The target is a DUF1934 domain-containing protein from Oscillospiraceae, and the sequence used here may be just one domain of it.

Target sequence: MKTEQENCTVAVRGIQRVEGDEDVVELVTGGRFTVHSGRWLIRYEESDDTGYGGCHTSLRFDPEKGQVILLRTGAVHSQLIVEEGKRHQCTYDTGCGTIILGVNGSRIAADLDEQGGTLEFHYSLDVNTALVSENDVYITVIPR

The starting design, a 90-residue minibinder: MEVVKRSERTLLRRYSRRNGEITPRKPTANYLIASVTLGGPKGFLEEAREYIKNMSDEEFEKLVEDLRKKFGDTDFVKRLIEKFRKVREE

Co-folded model of the target and the binder:
């Protein structure tokens, strides 16, 4: 697979809370930022140290739907649909079999234009509606 | 528990905390599942290995019961428990 030309710097901060404990991942790397018909794409290469080495992460943000699709492709394939006020089921391969995760979107906020800006989105994960984690993601896009 | 990596194009910082302080995480059923989405399938297995290997027998049996309570006695849970038992026998 061929990487598209990078045109920005992407700063990502992800926070995952489980039973009062937080895991934090902060990544600053090169990426691609585009818009088409009012829908935004932010794409970047994952680091070997994030656990998604050999993957790209794509964030497709649709402000009309209040929806972010978080897609990982390459060595690992996964898709999470985060939509304000809605629950989406995602089938996820754990390496020991598949599980079904409920992805419950809460708040999505953005301040984006062709000069970049910010996107944040918030969701919880459940199994059979039993809470597993709460997640916050903060994205800053800085054009080159 | 804190990882900082820097290269010409990438800065990565990763850590875990409780009440604002950096702290090791405990391997609960929820933590193991959440870590799959944070660190992917490879990260999940690598993160779990050290905790599972070093647990007491009592702690391990409690984890097994919590997994069964959370997910039921499904094929996924059976395979996961079998994998963890093999890790402890190493």
């Amino acid at each position: 697979m061929k990487t598209e030309q990078e045109n920005c710097t992407v700063a990502v901060r992800g926070i995952q809370r489980v039973e009062g404990d937080e895991d934090v991942v902060e990544l600053v790397t090169g990426g691609r930022f585009t818009v088409h018909s009012g829908r935004w794409l932010i794409r970047y290469e994952e680091s070997d140290d994030t656990g998604y080495g050999g993957c790209h992460t794509s964030l497709r943000f649709d402000p009309e739907k209040g929806q972010v699709i978080l897609l990982r492709t390459g060595a690992v394939h996964s898709q999470l649909i985060v939509e304000e006020g809605k629950r989406h089921q995602c089938t996820y391969d754990t390496g020991c079999g598949t599980i079904i995760l409920g992805v419950n979107g809460s708040r999505i906020a953005a301040d984006l234009d062709e000069q970049g800006g910010t996107l944040e989105f918030h969701y919880s994960l459940d199994v059979n509606t039993a809470l597993v984690s709460e997640n916050d993601v903060y994205i800053t896009v800085i054009p080159r | 528990m804190e990882v900082v990596k820097r290269s010409e194009r990438t800065l990565l910082r990763r850590y875990s905390r409780r009440n604002g302080e950096i702290t090791p995480r405990k391997p609960t059923a929820n933590y193991l599942i959440a870590s799959v989405t944070l660190g992917g399938p490879k990260g999940f297995l690598e993160e779990a290995r050290e905790y599972i290997k070093n647990m007491s027998d009592e702690e391990f049996e409690k984890l097994v019961e919590d997994l069964r309570k959370k997910f039921g006695d499904t094929d996924f849970v059976k395979r996961l428990i079998e994998k963890f038992r093999k890790v402890r026998e190493e």

The site centers on an exposed target strand running from Asp21 to Gly30, whose backbone pairs with the binder's second strand. Beside it lie a short helix at Asp48 to Thr50 and a largely hydrophobic surface that includes Tyr92, Leu101 and Leu125, where the binder's first helix rests. The binder's fourth helix reaches the target loop around Cys96.

All structures and binding outcomes here are computational predictions, and none comes from an assay. Each design is made from, and compared with, the incumbent, meaning the best design so far.

## Design 1: R79N

With R79N adopted, the binder is predicted to bind much as before. Arg79, in the binder's fourth helix, only grazes target Cys96 and Gly97, and the shorter, neutral asparagine still grazes Cys96. So marginal a contact probably has little to lose, and the starting design remains the incumbent.

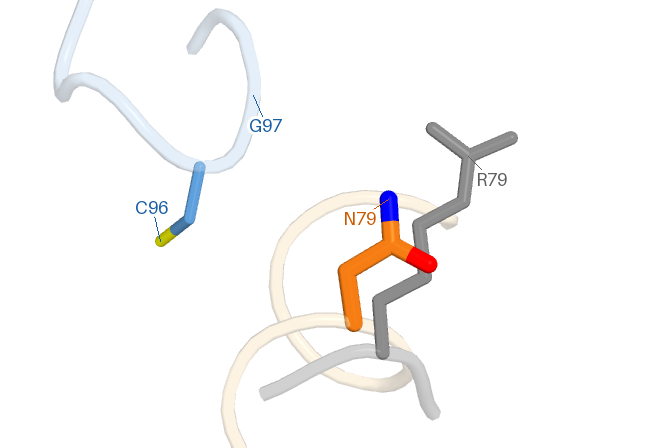
R79N beside target Cys96 and Gly97, with the old side chain gray, the new one orange and target residues blue. Only one of the repeated predictions is pictured each time, with dashes for its possible hydrogen bonds; only those that persist from model to model count as bonds in the text.

## Design 2: L11K

For L11K, predicted affinity is similar to the incumbent's. Binder Leu11, in the second strand, hydrogen-bonds to target Val28 backbone to backbone. Lysine keeps that bond, which likely explains why a charge can replace a hydrophobic side chain here. The mutation is not kept.

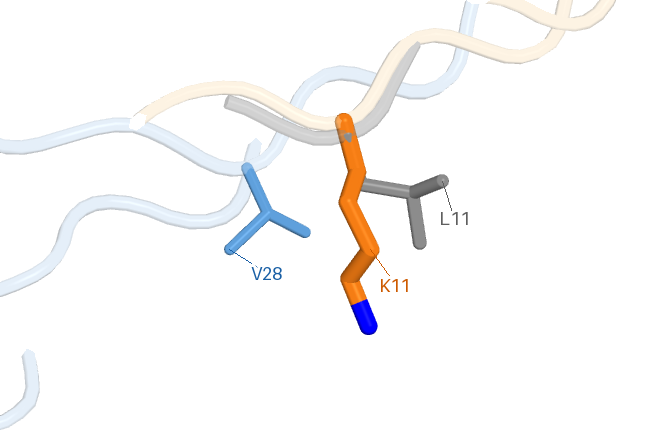
L11K beside target Val28.

## Design 3: L11I

If L11I is introduced, the computed verdict for binding is no change. Isoleucine's branched side chain generally suits strands, but it makes the same backbone bond to target Val28 as leucine and lysine. The incumbent stays.

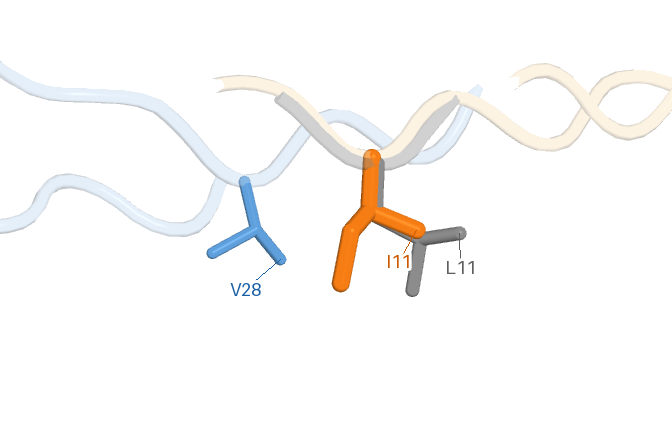
L11I beside target Val28.

## Design 4: L11I/Y15L/A34Q/D66E

Against the incumbent, L11I/Y15L/A34Q/D66E is predicted to make a poorer binder. In the binder's second strand, Leu15 keeps the backbone bond to target Val24 but loses the tyrosine's packing on it. In the first helix, Gln34 retains contact with target Gln16 and adds Ser133 and Val18, yet nearby binder Thr37 loses its hydrogen bond to Gln16 and its packing on Leu125.

L11I is neutral alone, and binder position 66 has no steady target contact with either side chain. Suspicion therefore falls on Y15L or A34Q, and the whole set is dropped.

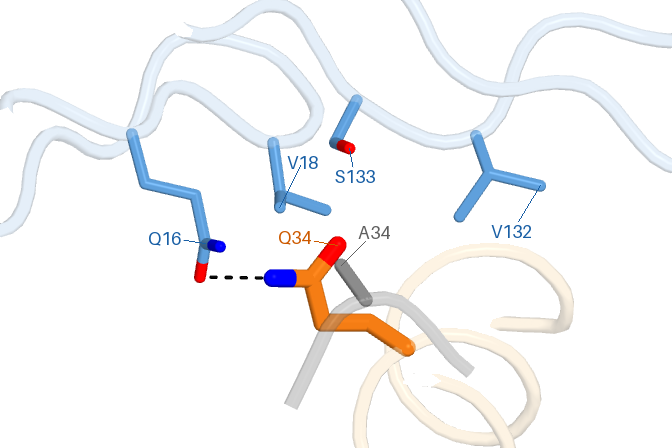
A34Q with target Gln16, Val18, Val132 and Ser133.

## Design 5: R79K

When R79K is compared with the incumbent, its modelled binding is judged equivalent. Lysine preserves the charge and, like asparagine, only brushes target Cys96. Binder Val36 also stops packing on target Tyr92, apparently at little cost. The mutation is not kept.

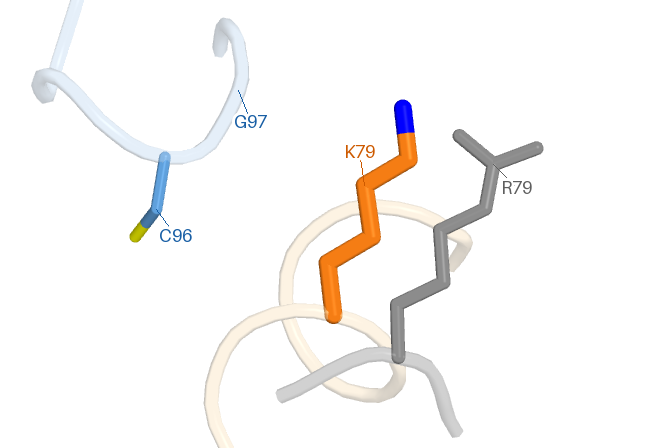
R79K near target Cys96 and Gly97.

## Design 6: K5R/R9E/L12I/A34Y

The predicted effect of K5R/R9E/L12I/A34Y is unfavorable for binding. In the binder's first strand, Arg5 adds a salt bridge to the existing packing on target Asp49. The charge reversal at loop position 9 trades contacts with target Glu6 and Thr29 for a salt bridge to Arg144. Ile12, in the second strand, holds target Leu27 and Asp49 but loses Thr50.

Binder Tyr34 still engages target Gln16, while binder Thr37 again loses its bond to that residue. Designs 4 and 6 both enlarge Ala34, so crowding is a plausible cause, though neither isolates it. The incumbent stays.

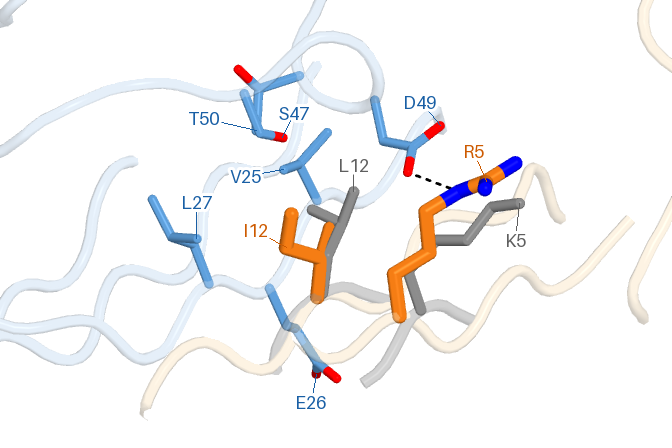
L12I and K5R with target residues including Leu27, Asp49 and Thr50.

## Design 7: R18K

Once R18K is adopted, the binder is expected to bind as before. Arg18, in a binder loop, forms a salt bridge with target Asp21, whereas lysine simply packs against it. Exposed salt bridges compete with water and often contribute little, which may apply here. Arginine is retained.

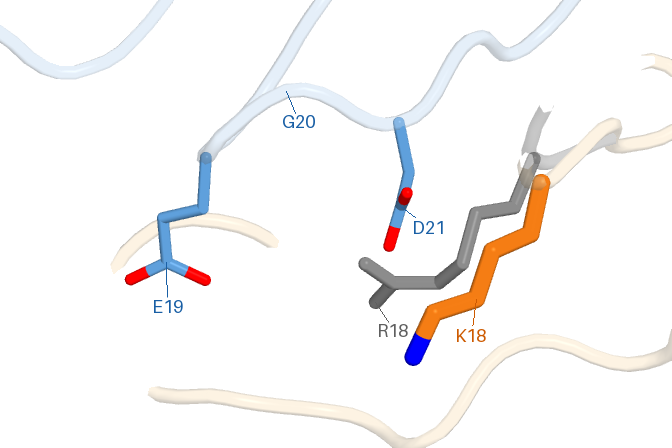
R18K beside target Glu19, Gly20 and Asp21.

## Design 8: G39F

For G39F, predicted affinity is higher than the incumbent's. Position 39, in the binder's first helix, only skims target Thr50, Gly51 and Tyr52 with either residue. Elsewhere, binder Arg79 gains packing on target Cys96 and binder Arg9 loses its bond to Thr29. These contacts do not explain the gain, though replacing a flexible glycine might steady the helix. This design becomes the incumbent.

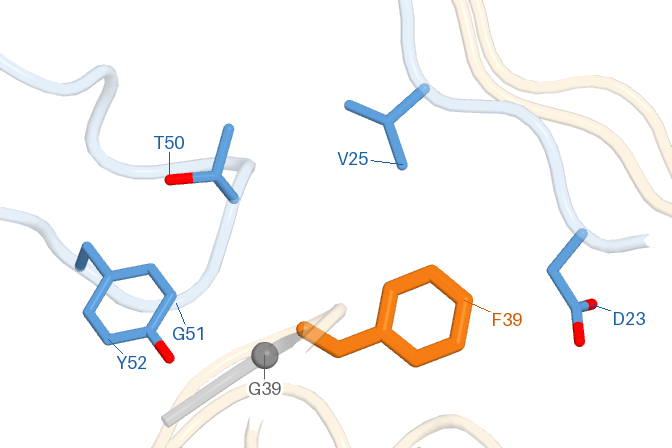
G39F with target Asp23, Val25, Thr50, Gly51 and Tyr52.

## Design 9: L12V/T37I/L38F/G43L

If L12V/T37I/L38F/G43L is introduced, the computed verdict for binding is improvement. In the binder's first helix, Ile37 gives up threonine's hydrogen bond to target Gln16 but keeps the backbone bond to Tyr52 and extends its packing from Tyr92 and Leu125 to Leu101. A nonpolar side chain is a natural match for that cluster. Binder Phe38 covers target Gln16, Asp23 and Val25 as leucine did, and its broad ring also reaches Gly14 and Ile15, helped perhaps by glycine's lack of a side chain.

In the binder's second helix, Leu43 packs on target Gly51, which glycine hardly reached. The smaller Val12 keeps target Asp49 and Thr50 but releases Leu27, which binder Thr10 picks up. Fuller hydrophobic packing probably underlies the gain, although no single mutation can be credited. All four join G39F in the new incumbent.

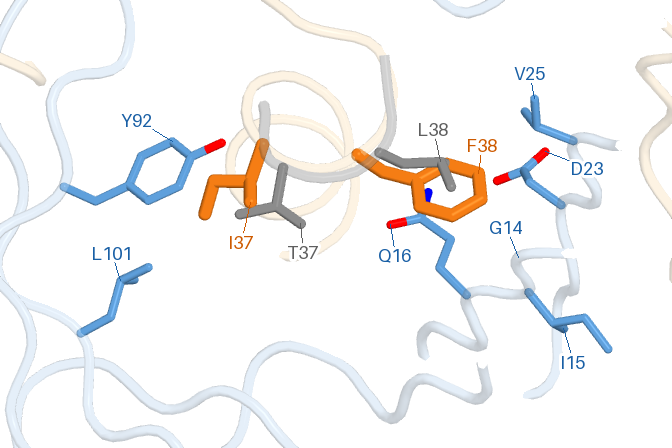
L38F and T37I with target Gly14, Ile15, Gln16, Asp23, Val25, Tyr92 and Leu101.

## Design 10: V12L/I37T/F38L/F39G

Against the incumbent, V12L/I37T/F38L/F39G is predicted to make a far poorer binder. These reversions leave only Leu43 of the adopted mutations. Binder Leu12 regains target Leu27 and Thr37 regains its bond to Gln16, but Thr37 loses Leu101 and Leu38 loses Gly14 and Ile15. Binder Phe39, which in the incumbent packs on target Asp23 and Val25, gives way to a glycine with a backbone bond to Gly51.

The added hydrogen bonds seem a poor exchange for the lost packing, and Leu43 alone does not sustain the advantage. The incumbent stays.

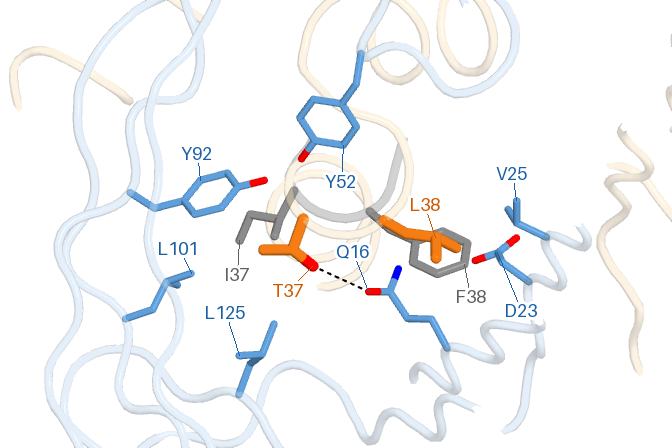
F38L and I37T with target residues including Gln16, Val25, Tyr92, Leu101 and Leu125.

## Design 11: R9N

When R9N is compared with the incumbent, its modelled binding is judged equivalent. Binder Arg9 has a salt bridge to target Glu6 and a hydrogen bond to Thr29, while asparagine merely brushes Val28 to Gly30. Both loop interactions thus appear dispensable. The mutation is not kept.

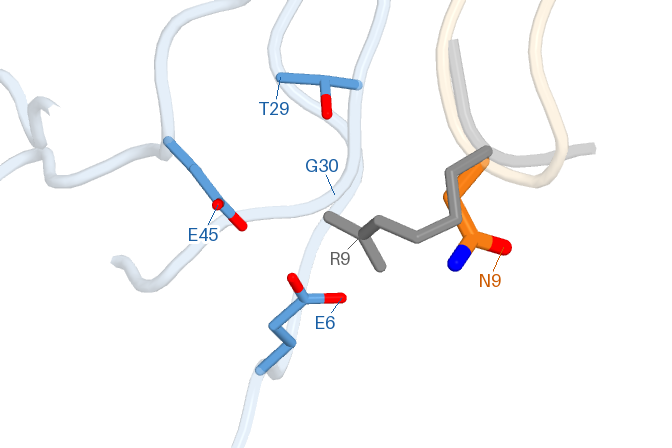
R9N with target Glu6, Thr29, Gly30 and Glu45.

## Design 12: R25N/T28V/F38D/L43M

The predicted effect of R25N/T28V/F38D/L43M is strongly unfavorable for binding. In the binder loop before the first helix, Asn25 loses arginine's bonds to target Val18 and Asp21, and Val28 lacks the hydroxyl that bonded to target Glu19. Binder Met43 has no steady contact.

Binder Asp38 abandons all of the phenylalanine's packing and only grazes target Tyr52. A carboxylate is ill suited to a spot between hydrophobic Val25 and acidic Asp23 on the target, so F38D is a likely contributor, but all four positions lose contacts. The set is dropped.

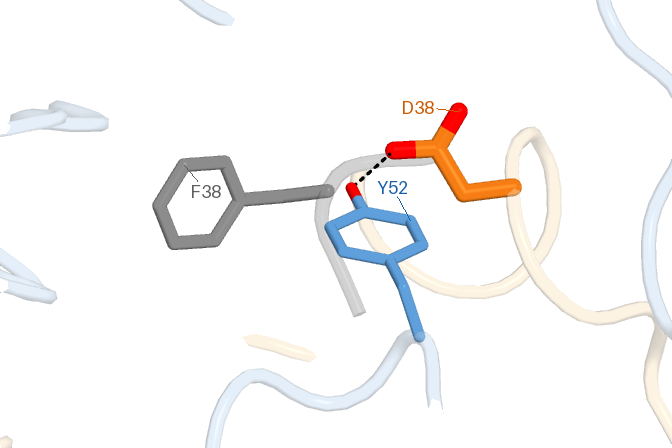
F38D near target Tyr52, with the old binder laid onto the new pose.

## Design 13: R9H/V12R/Y15N/F39Y

With R9H/V12R/Y15N/F39Y adopted, the binder is predicted to bind more loosely. Its pose shifts, and the strand pairing frays: backbone bonds from binder positions 11, 13 and 15 to target Val28, Glu26 and Val24 disappear. Binder Arg12 loses the packing on target Asp49 and Thr50, and His9 moves onto Leu27 and Ser47. Binder Tyr39 keeps its packing and adds bonds to target Asp23 and Gly51.

The two strand mutations, V12R and Y15N, are plausible causes of the disruption, though neither is tested alone. The incumbent stays.

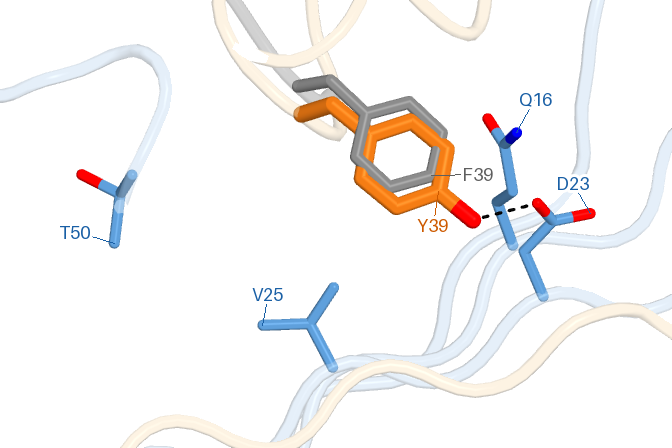
F39Y with target Gln16, Asp23, Val25 and Thr50.

## Design 14: R14F

For R14F, predicted affinity is far lower than the incumbent's. Arg14, in the binder's second strand, packs on target Val25 and donates a hydrogen bond to the backbone of Asp49. Phenylalanine keeps the packing but cannot make that bond, and binder Leu43 also loses target Gly51. Arginine may tie the paired strands to the target's short acidic helix, where its positive charge would also be welcome. It is retained.

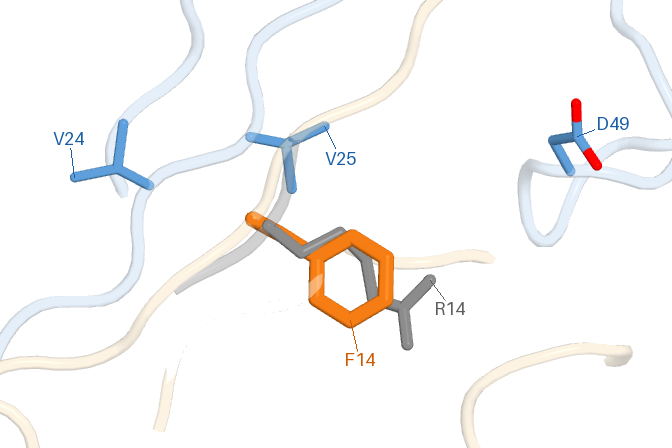
R14F with target Val24, Val25 and Asp49.

## Design 15: K5P

If K5P is introduced, the computed verdict for binding is impairment. Binder Lys5 packs on target Asp49, while proline makes no steady contact. Binder Arg9 loses its interactions too, but design 11 suggests that matters little. Proline removes a positive charge near an acidic patch and, lacking a backbone NH, may distort the binder's first strand. The mutation is dropped.

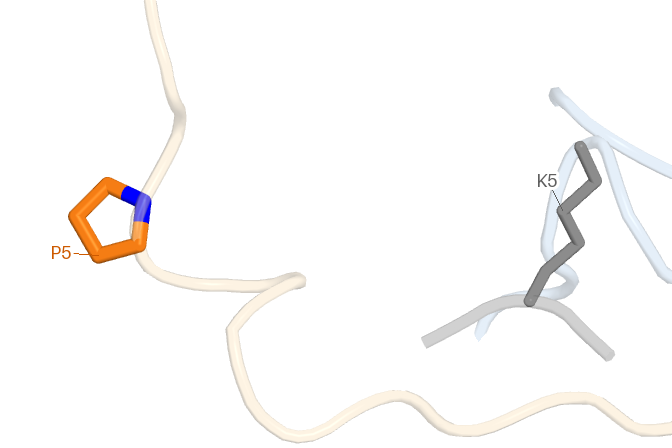
K5P, with the old binder laid onto the new pose and no target residue close enough to draw.

## Design 16: K5R/R9N/F39Y/L43A

Against the incumbent, K5R/R9N/F39Y/L43A is predicted to make a poorer binder. Binder Arg5 gains a salt bridge to target Asp49, and Tyr39 gains a hydrogen bond to Asp23. Asn9 sheds the same contacts it lost harmlessly in design 11. The small Ala43 scarcely reaches target Gly51, and nearby binder Pro41 loses Thr94.

Lost packing may again outweigh new polar contacts. However, K5R and F39Y each appear only in designs that fare worse, so neither is cleared. The incumbent stays.

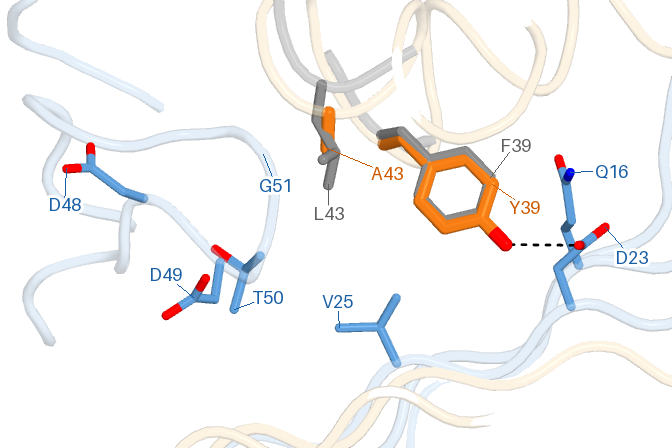
F39Y and L43A with target residues including Asp23, Val25, Thr50 and Gly51.

## Design 17: L11I/R18K/A34Y/I37V

When L11I/R18K/A34Y/I37V is compared with the incumbent, its modelled binding is judged far worse. L11I and R18K behave as they did alone on the starting design, where each was neutral, which points toward the first helix. Binder Val37, a carbon shorter than isoleucine, gains a backbone bond to target Tyr92 but no longer reaches Leu125. The bulky Tyr34 engages target Gln16, Val18 and Asp23, while binder Tyr31 loses Val18. Underfilling at 37, crowding at 34, or both could be responsible, and the set is dropped.

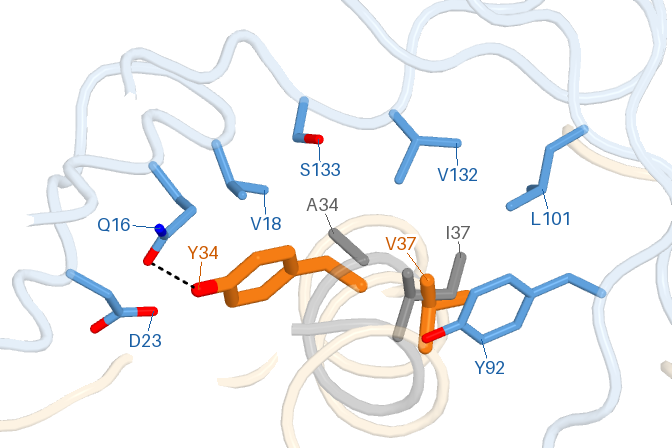
I37V and A34Y with target residues including Gln16, Val18, Asp23, Tyr92 and Leu101.

## What the target wants

The best design overall is design 9, which carries L12V/T37I/L38F/G39F/G43L. It is predicted to bind far better than the starting design, with a confidently modelled interface.

Final sequence: MEVVKRSERTLVRRYSRRNGEITPRKPTANYLIASVIFFGPKLFLEEAREYIKNMSDEEFEKLVEDLRKKFGDTDFVKRLIEKFRKVREE

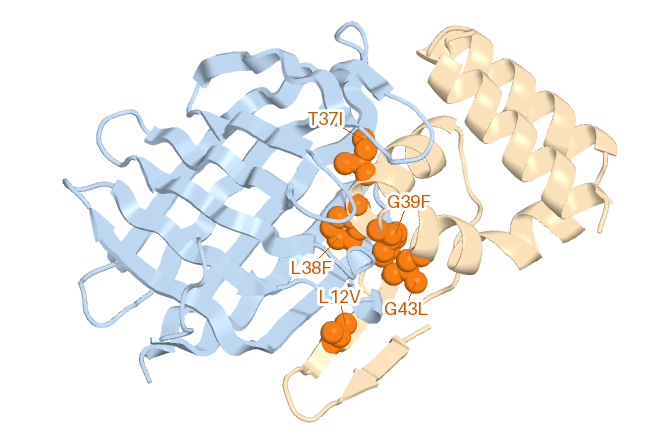
The final complex, with the target pale blue, the binder pale orange and side chains that differ from the start as orange spheres.

The predictions favor an intact strand pairing, with binder positions 11, 13, 15 and 17 bonded to target Val28, Glu26, Val24 and Glu22. Along that strand they support a modest hydrophobic residue at 12, tyrosine at 15 and, most clearly, arginine at 14 reaching the backbone of target Asp49. Binder Lys5 also suits that acidic patch.

They also favor ample hydrophobic packing from the binder's first two helices: isoleucine at 37 against target Tyr92, Leu101 and Leu125, phenylalanine at 38 over Gly14 to Gln16 and Val25, phenylalanine at 39 by Asp23 and Val25, and leucine at 43 on Gly51. Of these, only Phe39 is tested alone. Binder Phe71 and Phe76 add packing near target Val127 and Cys96, but are never varied.

Binder positions 9, 11, 18 and 79 tolerate the single substitutions tried. The predictions argue against proline at 5 and phenylalanine at 14 and, less directly, against enlarging Ala34, placing an acid at 38, shrinking the side chains at 37 to 39 or 43, or trading packing for extra polar contacts.